Scientist: What is the target, and where does the nanobody sit?

Colleague: It is a HicB-like antitoxin domain protein from the Patescibacteria group. The site combines an exposed strand with a helical face bearing leucines and acidic residues.

Scientist: These are the sequences, each numbered consecutively, without an antibody numbering scheme.

Target: MKKKYLIKTIHGEFYALIWFDKRDKVYFVSIPTFPGVITEARSLAEAKKYAGEVIELQCLAALDEKKIIVDDTKHVHGKFARSGTFSLVI

Starting nanobody: QVQLQESGGGLVQPGGSLRLSCAASGSIDSDFSMGWYRQAPGKQRELVAAITDGRQPVYADSVKGRFTISRDNAKNTVYLQMNSLKPEDTAVYYCTALNLAEGLAYWGQGTQVTVSS

Here is the predicted structure of the unmutated complex.
């Protein structure tokens, strides 16, 4: 059964879905707001850590594209380009 | 300041293989997460694979089992082994290096991968 965890990062709060797969004997991590990406962990604690790292990867890529991030608790996170360029909400 | 140089792209038939390399130079260390994003014409840039500073690989679902990311920290180089290539893998592949703690992102120029009969 997948369980939902709120992961807090410097760029926002996002839900991660974490579950143990008995066949592969690992925890899987998925992040609904950044779909189509999966990672594995050996424990729940590692899964939460890796979820935070994946969220931050995706946030930094979006911010570099001049997007603004609306996290899963509806806080807006984003920076205009350092040179003053403005971008759209993700 | 970090500079990234991709290599290894090209034209390949479906089912073929390519190995992408990305060498990083400048002010980079093992604390950077490194990886690959890709962008097909008319599509948004998407994550393909990355190695975070926790050393755990992450993959897009669409490439898991076919692509393998690896990293040589001594050379600050990341590799993407791309097997069982499909036409859907056609895109410009961008290397990235990210310092998550400082919010710093660097991107390469991109290398074209084309999978076509």
């Amino acid at each position: 059964m997948k369980k939902k965890y709120l992961i807090k990062t410097i760029h926002g709060e996002f839900y991660a879905l974490i579950w143990f797969d008995k066949r592969d004997k690992v925890y899987f991590v998925s992040i609904p707001t950044f779909p189509g990406v999966i990672t594995e962990a050996r424990s729940l604690a590692e899964a939460k850590k890796y979820a935070g790292e994946v969220i931050e990867l995706q946030c930094l890529a979006a911010l570099d594209e001049k997007k603004i991030i609306v996290d899963d608790t509806k806080h807006v996170h984003g920076k205009f380009a350092r040179s003053g360029t403005f971008s759209l909400v993700i | 300041q970090v500079q990234l140089q991709e290599s290894g792209g090209g034209l390949v038939q479906p089912g073929g293989s390519l190995r992408l390399s990305c060498a990083a130079s400048g002010s980079i260390d093992s604390d950077f997460s490194m990886g690959w994003y890709r962008q097909a014409p008319g599509k948004q840039r998407e994550l393909v694979a990355a190695i975070t500073d926790g050393r755990q690989p992450v993959y897009a679902d669409s490439v898991k089992g076919r692509f393998t990311i690896s990293r040589d920290n001594a050379k600050n180089t990341v590799y993407l082994q791309m097997n069982s290539l499909k036409p859907e893998d056609t895109a410009v592949y961008y290397c990235t290096a990210l310092n998550l703690a400082e919010g710093l992102a660097y991107w390469g120029q991109g290398t074209q991968v084309t999978v076509s009969s």

How do they meet?

Colleague: Binder CDR2 runs along the target strand at I38 and T39, CDR3 lies against target L57 and L60, and the framework reaches target Q58, A61 and E65. Every structure we discuss, like every gain, loss or neutral result, is a computational estimate. Each mutant is compared with the template, the best design so far.

Scientist: Take Q56→G with G103→E. Binder Q56 hydrogen-bonds to the target's E40 backbone and rests on its Y50, while binder G103 grazes target L60.

Colleague: That pair is computed to be strongly unfavorable. The mutant has no reliable pose, so its contacts cannot explain the result.

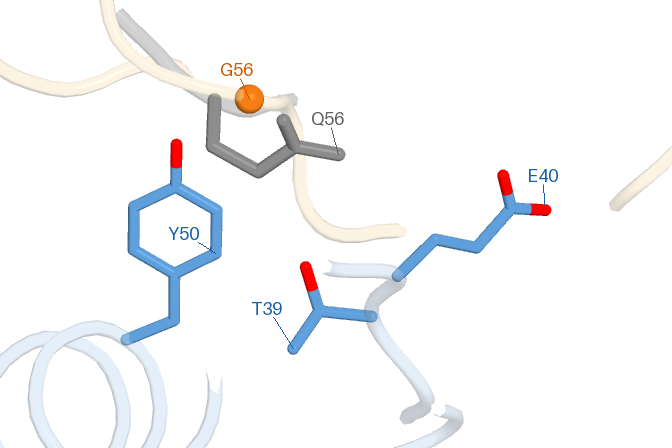
Q56→G near target T39, E40 and Y50, with the old side chain gray, the new one orange and target residues blue. Dashes in these pictures mark polar contacts in a single prediction; some don't hold up in repeat predictions, and the text doesn't count them.

Scientist: What about P57→L with L100→R? Binder P57 makes a backbone hydrogen bond to target T39, and binder L100 lies against target E53 and E56.

Colleague: This mutant is computed to be favorable and becomes the template. The new leucine keeps the backbone bond, while the arginine forms a salt bridge with target E56 and also reaches target L57. A positive charge plausibly suits that acidic patch, though either replacement could be responsible.

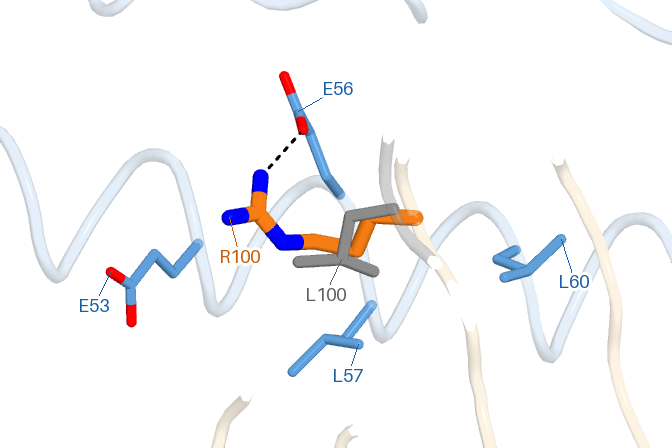
L100→R beside target E53, E56, L57 and L60.

Scientist: Suppose we add L98→F and R100→K. Binder L98 sits on target L57 and L60, and R100 has that salt bridge.

Colleague: Together they are computed to be unfavorable. Phenylalanine touches the same leucines, but lysine only leans on target E56, with no salt bridge. Arginine's longer, broader tip may fit better, although the phenylalanine could also contribute.

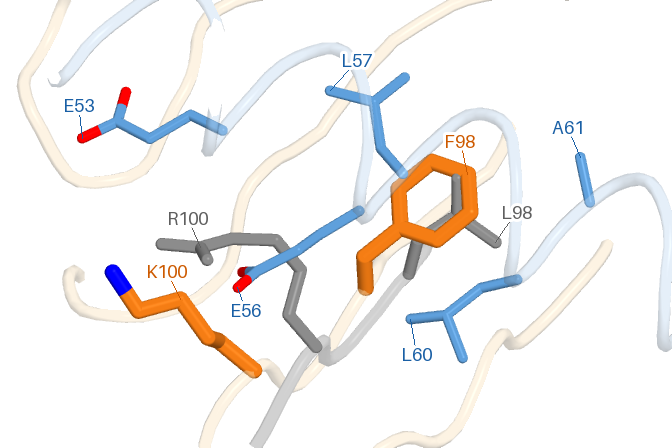
R100→K and L98→F near target E53, E56, L57 and L60.

Scientist: And L57→I with R100→A, changing the binder residues that bond to target T39 and E56?

Colleague: The computed effect is unfavorable. Isoleucine preserves the backbone bond, while alanine touches target E56 but cannot pair with its charge. Losing the salt bridge is a plausible cause, though not an isolated one.

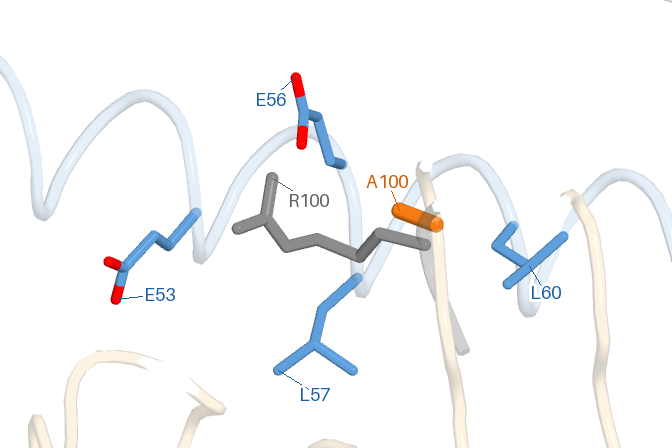
R100→A beside target E53, E56, L57 and L60.

Scientist: How does T52→S fare alone? Binder T52 hydrogen-bonds to target E53 and touches target L57.

Colleague: It is computed to be favorable, so serine joins the template. The hydrogen bond survives, binder L47 now meets target L57, and binder R55 forms a salt bridge with target E46, though it also nears the positive target R42. Removing a methyl group may let the loop settle differently.

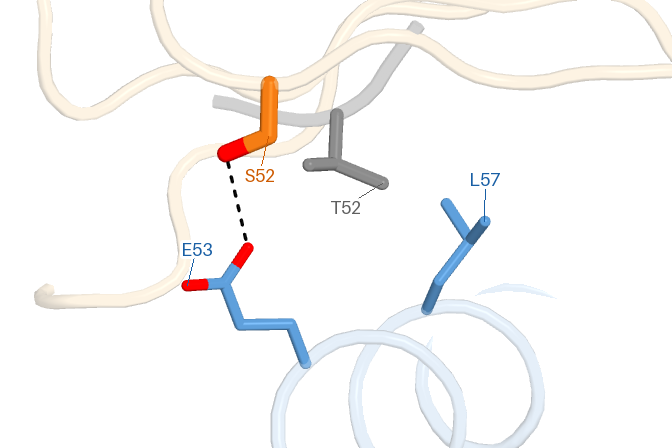
T52→S beside target E53 and L57.

Scientist: Consider A50→L with L98→I. Binder A50 just brushes target L57, and binder L98 covers target L57 and L60.

Colleague: That combination is computed to be very unfavorable. Both new side chains contact target L57, but the binder loses its backbone bond to target T39 and its salt bridge with target E46. Added bulk or altered branching may displace CDR2.

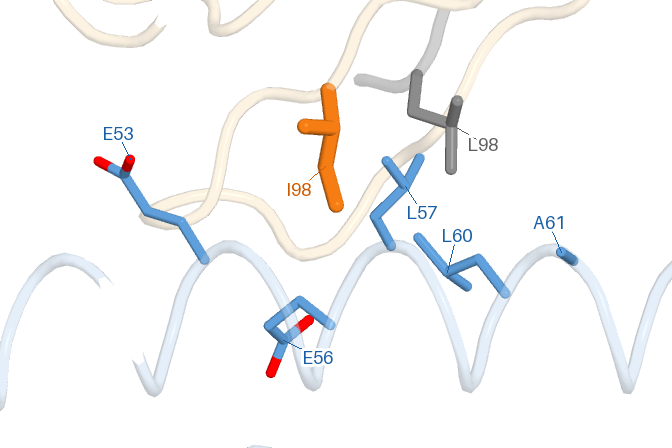
L98→I near target L57, L60 and A61.

Scientist: What happens with R55→G? Besides pairing with target E46 near R42, this binder arginine lies on target Y50 and hydrogen-bonds to it.

Colleague: The replacement is computed to be strongly unfavorable. Glycine makes no lasting contact, and binder L57 loses its packing against target Y50, E53 and V54. The arginine seems to help position that part of the loop.

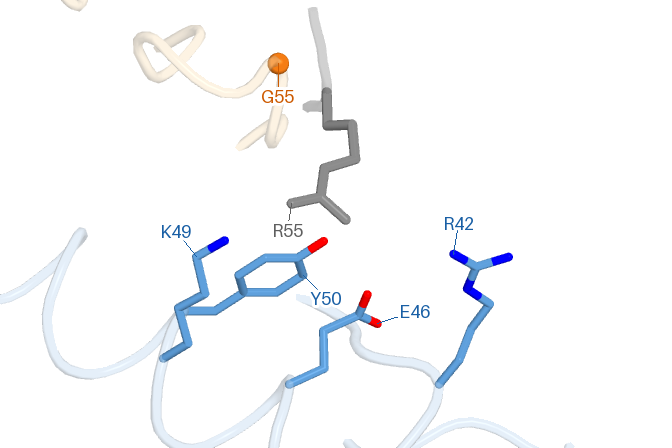
R55→G near target R42, E46 and Y50.

Scientist: Take V58→I with L98→F. Binder V58 nestles against target V37 and V54, and binder L98 against the target's leucines.

Colleague: This comes out as unfavorable in the computation. Isoleucine keeps target V54 but loses V37, phenylalanine extends to target E56, and binder S52 and R55 lose hydrogen bonds. Either larger side chain might shift the fit.

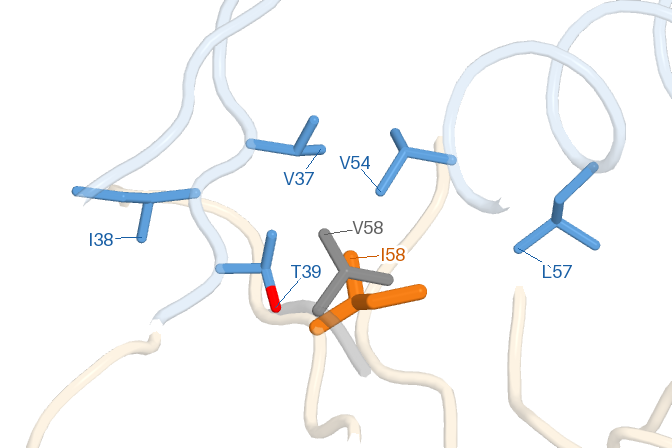
V58→I among target V37, I38, T39 and V54.

Scientist: What about R55→Y, putting a ring where the binder's arginine meets target E46 and Y50?

Colleague: Tyrosine is computed to be highly unfavorable. It finds no stable partner, binder S52 loses its bond to target E53, and binder L57 leaves target Y50 and E53. Bulk alone apparently cannot substitute for arginine.

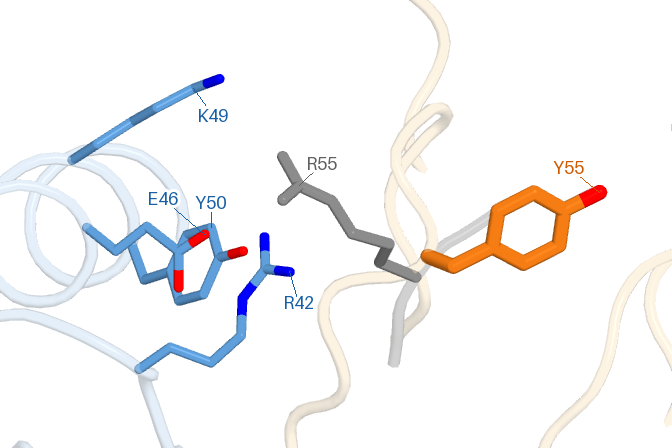
R55→Y near target R42, E46 and Y50.

Scientist: And V58→L with Y59→R? The binder's valine contacts target V37 and V54, and its tyrosine pairs backbone to backbone with target I38.

Colleague: The computed result is strongly unfavorable. Leucine keeps those contacts and adds target I38, but arginine only skims target G36 and the backbone pairing is gone. Binder R55 also loses its bonds to target E46 and Y50. Extra packing probably cannot offset a disturbed strand.

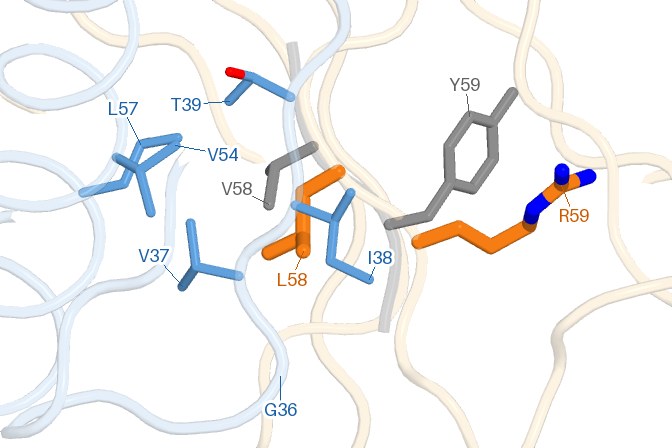
V58→L and Y59→R near target G36, V37, I38 and V54.

Scientist: How about R55→Q, a neutral polar side chain for the binder arginine at target E46 and Y50?

Colleague: Glutamine is computed to be very unfavorable. It holds no steady contact, and binder S52 and L57 lose the same contacts as with tyrosine. All the variants here suggest a need for arginine's reach, its charge or both.

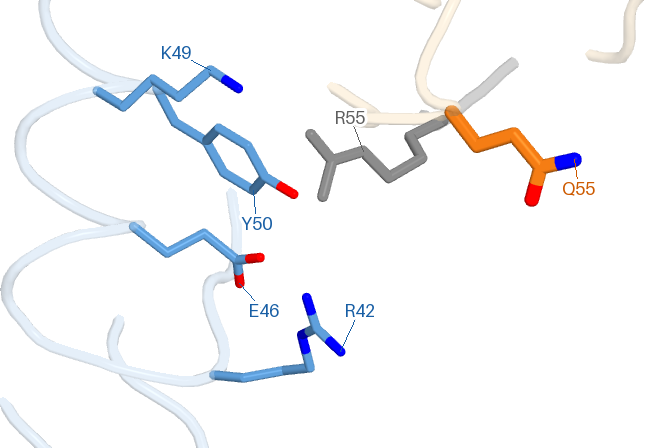
R55→Q near target R42, E46 and Y50.

Scientist: Then V58→N, on its own, where the binder meets target V37 and V54?

Colleague: This mutant is computed to be strongly unfavorable. Asparagine only brushes target I38, T39 and V54, and binder Y59 loses its backbone pairing. A polar amide probably suits this greasy spot poorly, and the larger hydrophobic residues, though never tried alone, hint that shape matters too.

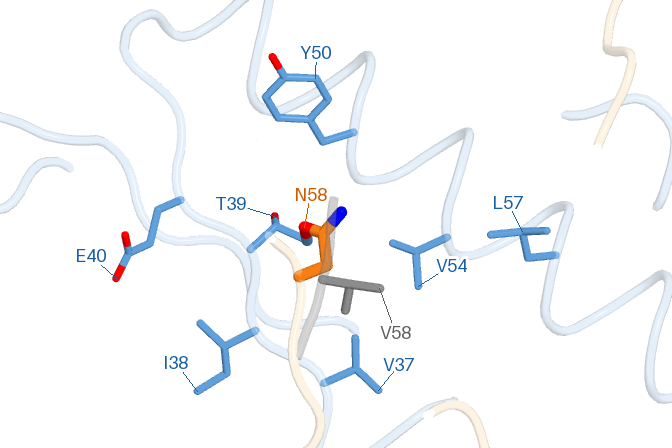
V58→N among target V37, I38, T39 and V54.

Scientist: Consider S33→M with Y59→F. Binder S33 in CDR1 has no consistent contact, and binder Y59 bonds to the target's I38 backbone.

Colleague: The pair is computed to be favorable, and both enter the template. Methionine packs against target E53 and L57, while phenylalanine retains the backbone bond, which needs no side-chain hydroxyl. The added packing is a reasonable explanation, but the two effects are not separated.

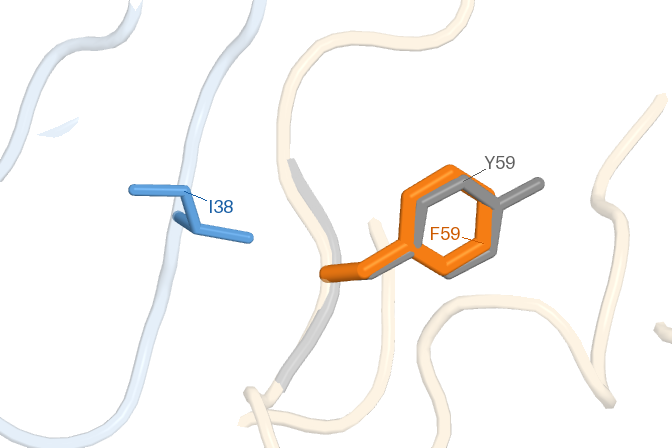
Y59→F beside target I38.

Scientist: What does R55→G do in this template? Binder R55 still hydrogen-bonds to target Y50 near R42, but no longer pairs with target E46.

Colleague: Here it is computed to be strongly unfavorable as well. Glycine is out of steady contact, and binder L57 again parts from target Y50, E53 and V54. The arginine's value therefore seems to extend beyond the salt bridge.

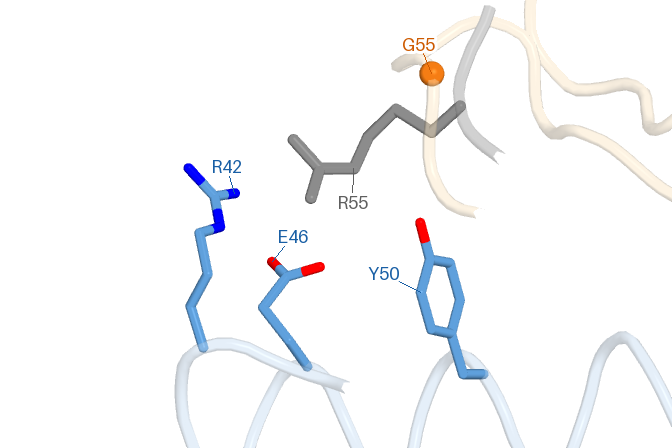
R55→G near target R42, E46 and Y50.

Scientist: And Q56→L with A105→L? Binder Q56 now has no regular partner, and binder A105 grazes target D64.

Colleague: Their computed effect is about neutral, so the template stands. Binder L105 packs on target L60 and A61, and binder L56 lightly touches target E40 and Y50. Meanwhile, binder D61 and K64 lose packing along the target strand, so gains and losses may cancel.

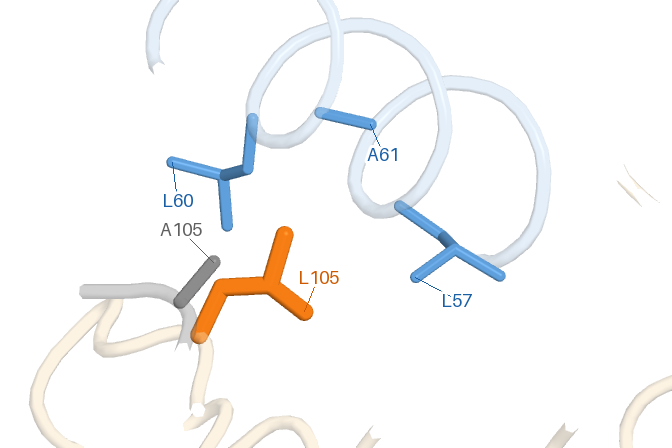
A105→L near target L57, L60 and A61.

Scientist: What of Q56→L with F59→Y? The binder's glutamine lacks a steady contact, and its phenylalanine pairs with the target's I38 backbone.

Colleague: That mutant is computed to be unfavorable. Tyrosine keeps the pairing, and binder L56 packs against target T39, Y50, E53 and V54, adding a backbone bond to Y50. However, binder R55 loses its bond to target Y50, and binder L57 leaves target Y50 and E53. The new leucine may displace its neighbors, though the tyrosine could share the responsibility.

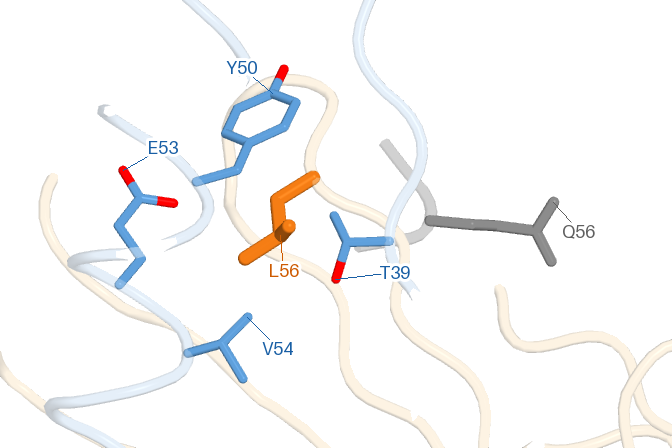
Q56→L near target T39, Y50, E53 and V54, with the old binder laid onto the new pose.

Scientist: Which design is best overall?

Colleague: The template carrying S33→M, T52→S, P57→L, Y59→F and L100→R. It is computed to be far more favorable than the start, with a confidently predicted interface.

Final nanobody: QVQLQESGGGLVQPGGSLRLSCAASGSIDSDFMMGWYRQAPGKQRELVAAISDGRQLVFADSVKGRFTISRDNAKNTVYLQMNSLKPEDTAVYYCTALNRAEGLAYWGQGTQVTVSS

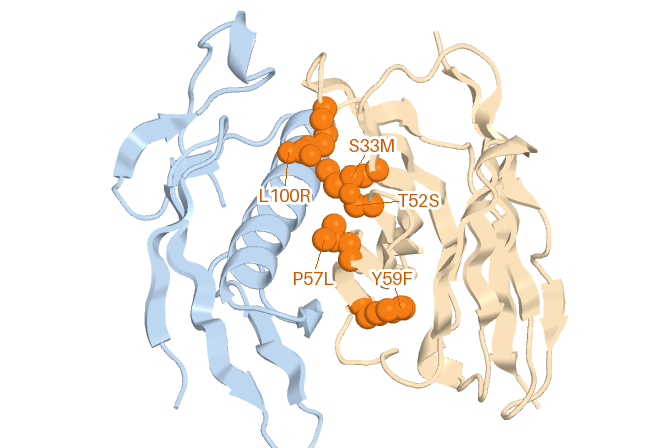
The whole final complex, with the target pale blue, the binder pale orange and side chains that differ from the start as orange spheres.

Scientist: So what does this target want from a binder?

Colleague: Along the target strand, the predictions favor backbone bonds from binder positions 57, 59 and 61 to target T39, I38 and G36, with a compact valine at binder 58 against target V37 and V54. They favor arginine at binder 55 for target Y50 and serine at binder 52 for target E53. The best design also uses binder R100 to pair with target E53 and E56, and hydrophobic binder M33, L47 and L98 to cover target L57. Binder Y37, R45, K64 and W107 supply framework bonds to target Q58, E65, E40 and D64, respectively.

The predictions argue most clearly against replacing binder R55 or putting a polar residue at binder 58. With less certainty, because those replacements come in pairs, they also disfavor shortening binder R100, enlarging binder A50 or V58, reshaping binder L98 and putting arginine at binder 59. New packing is not expected to help when it costs CDR2 its existing bonds.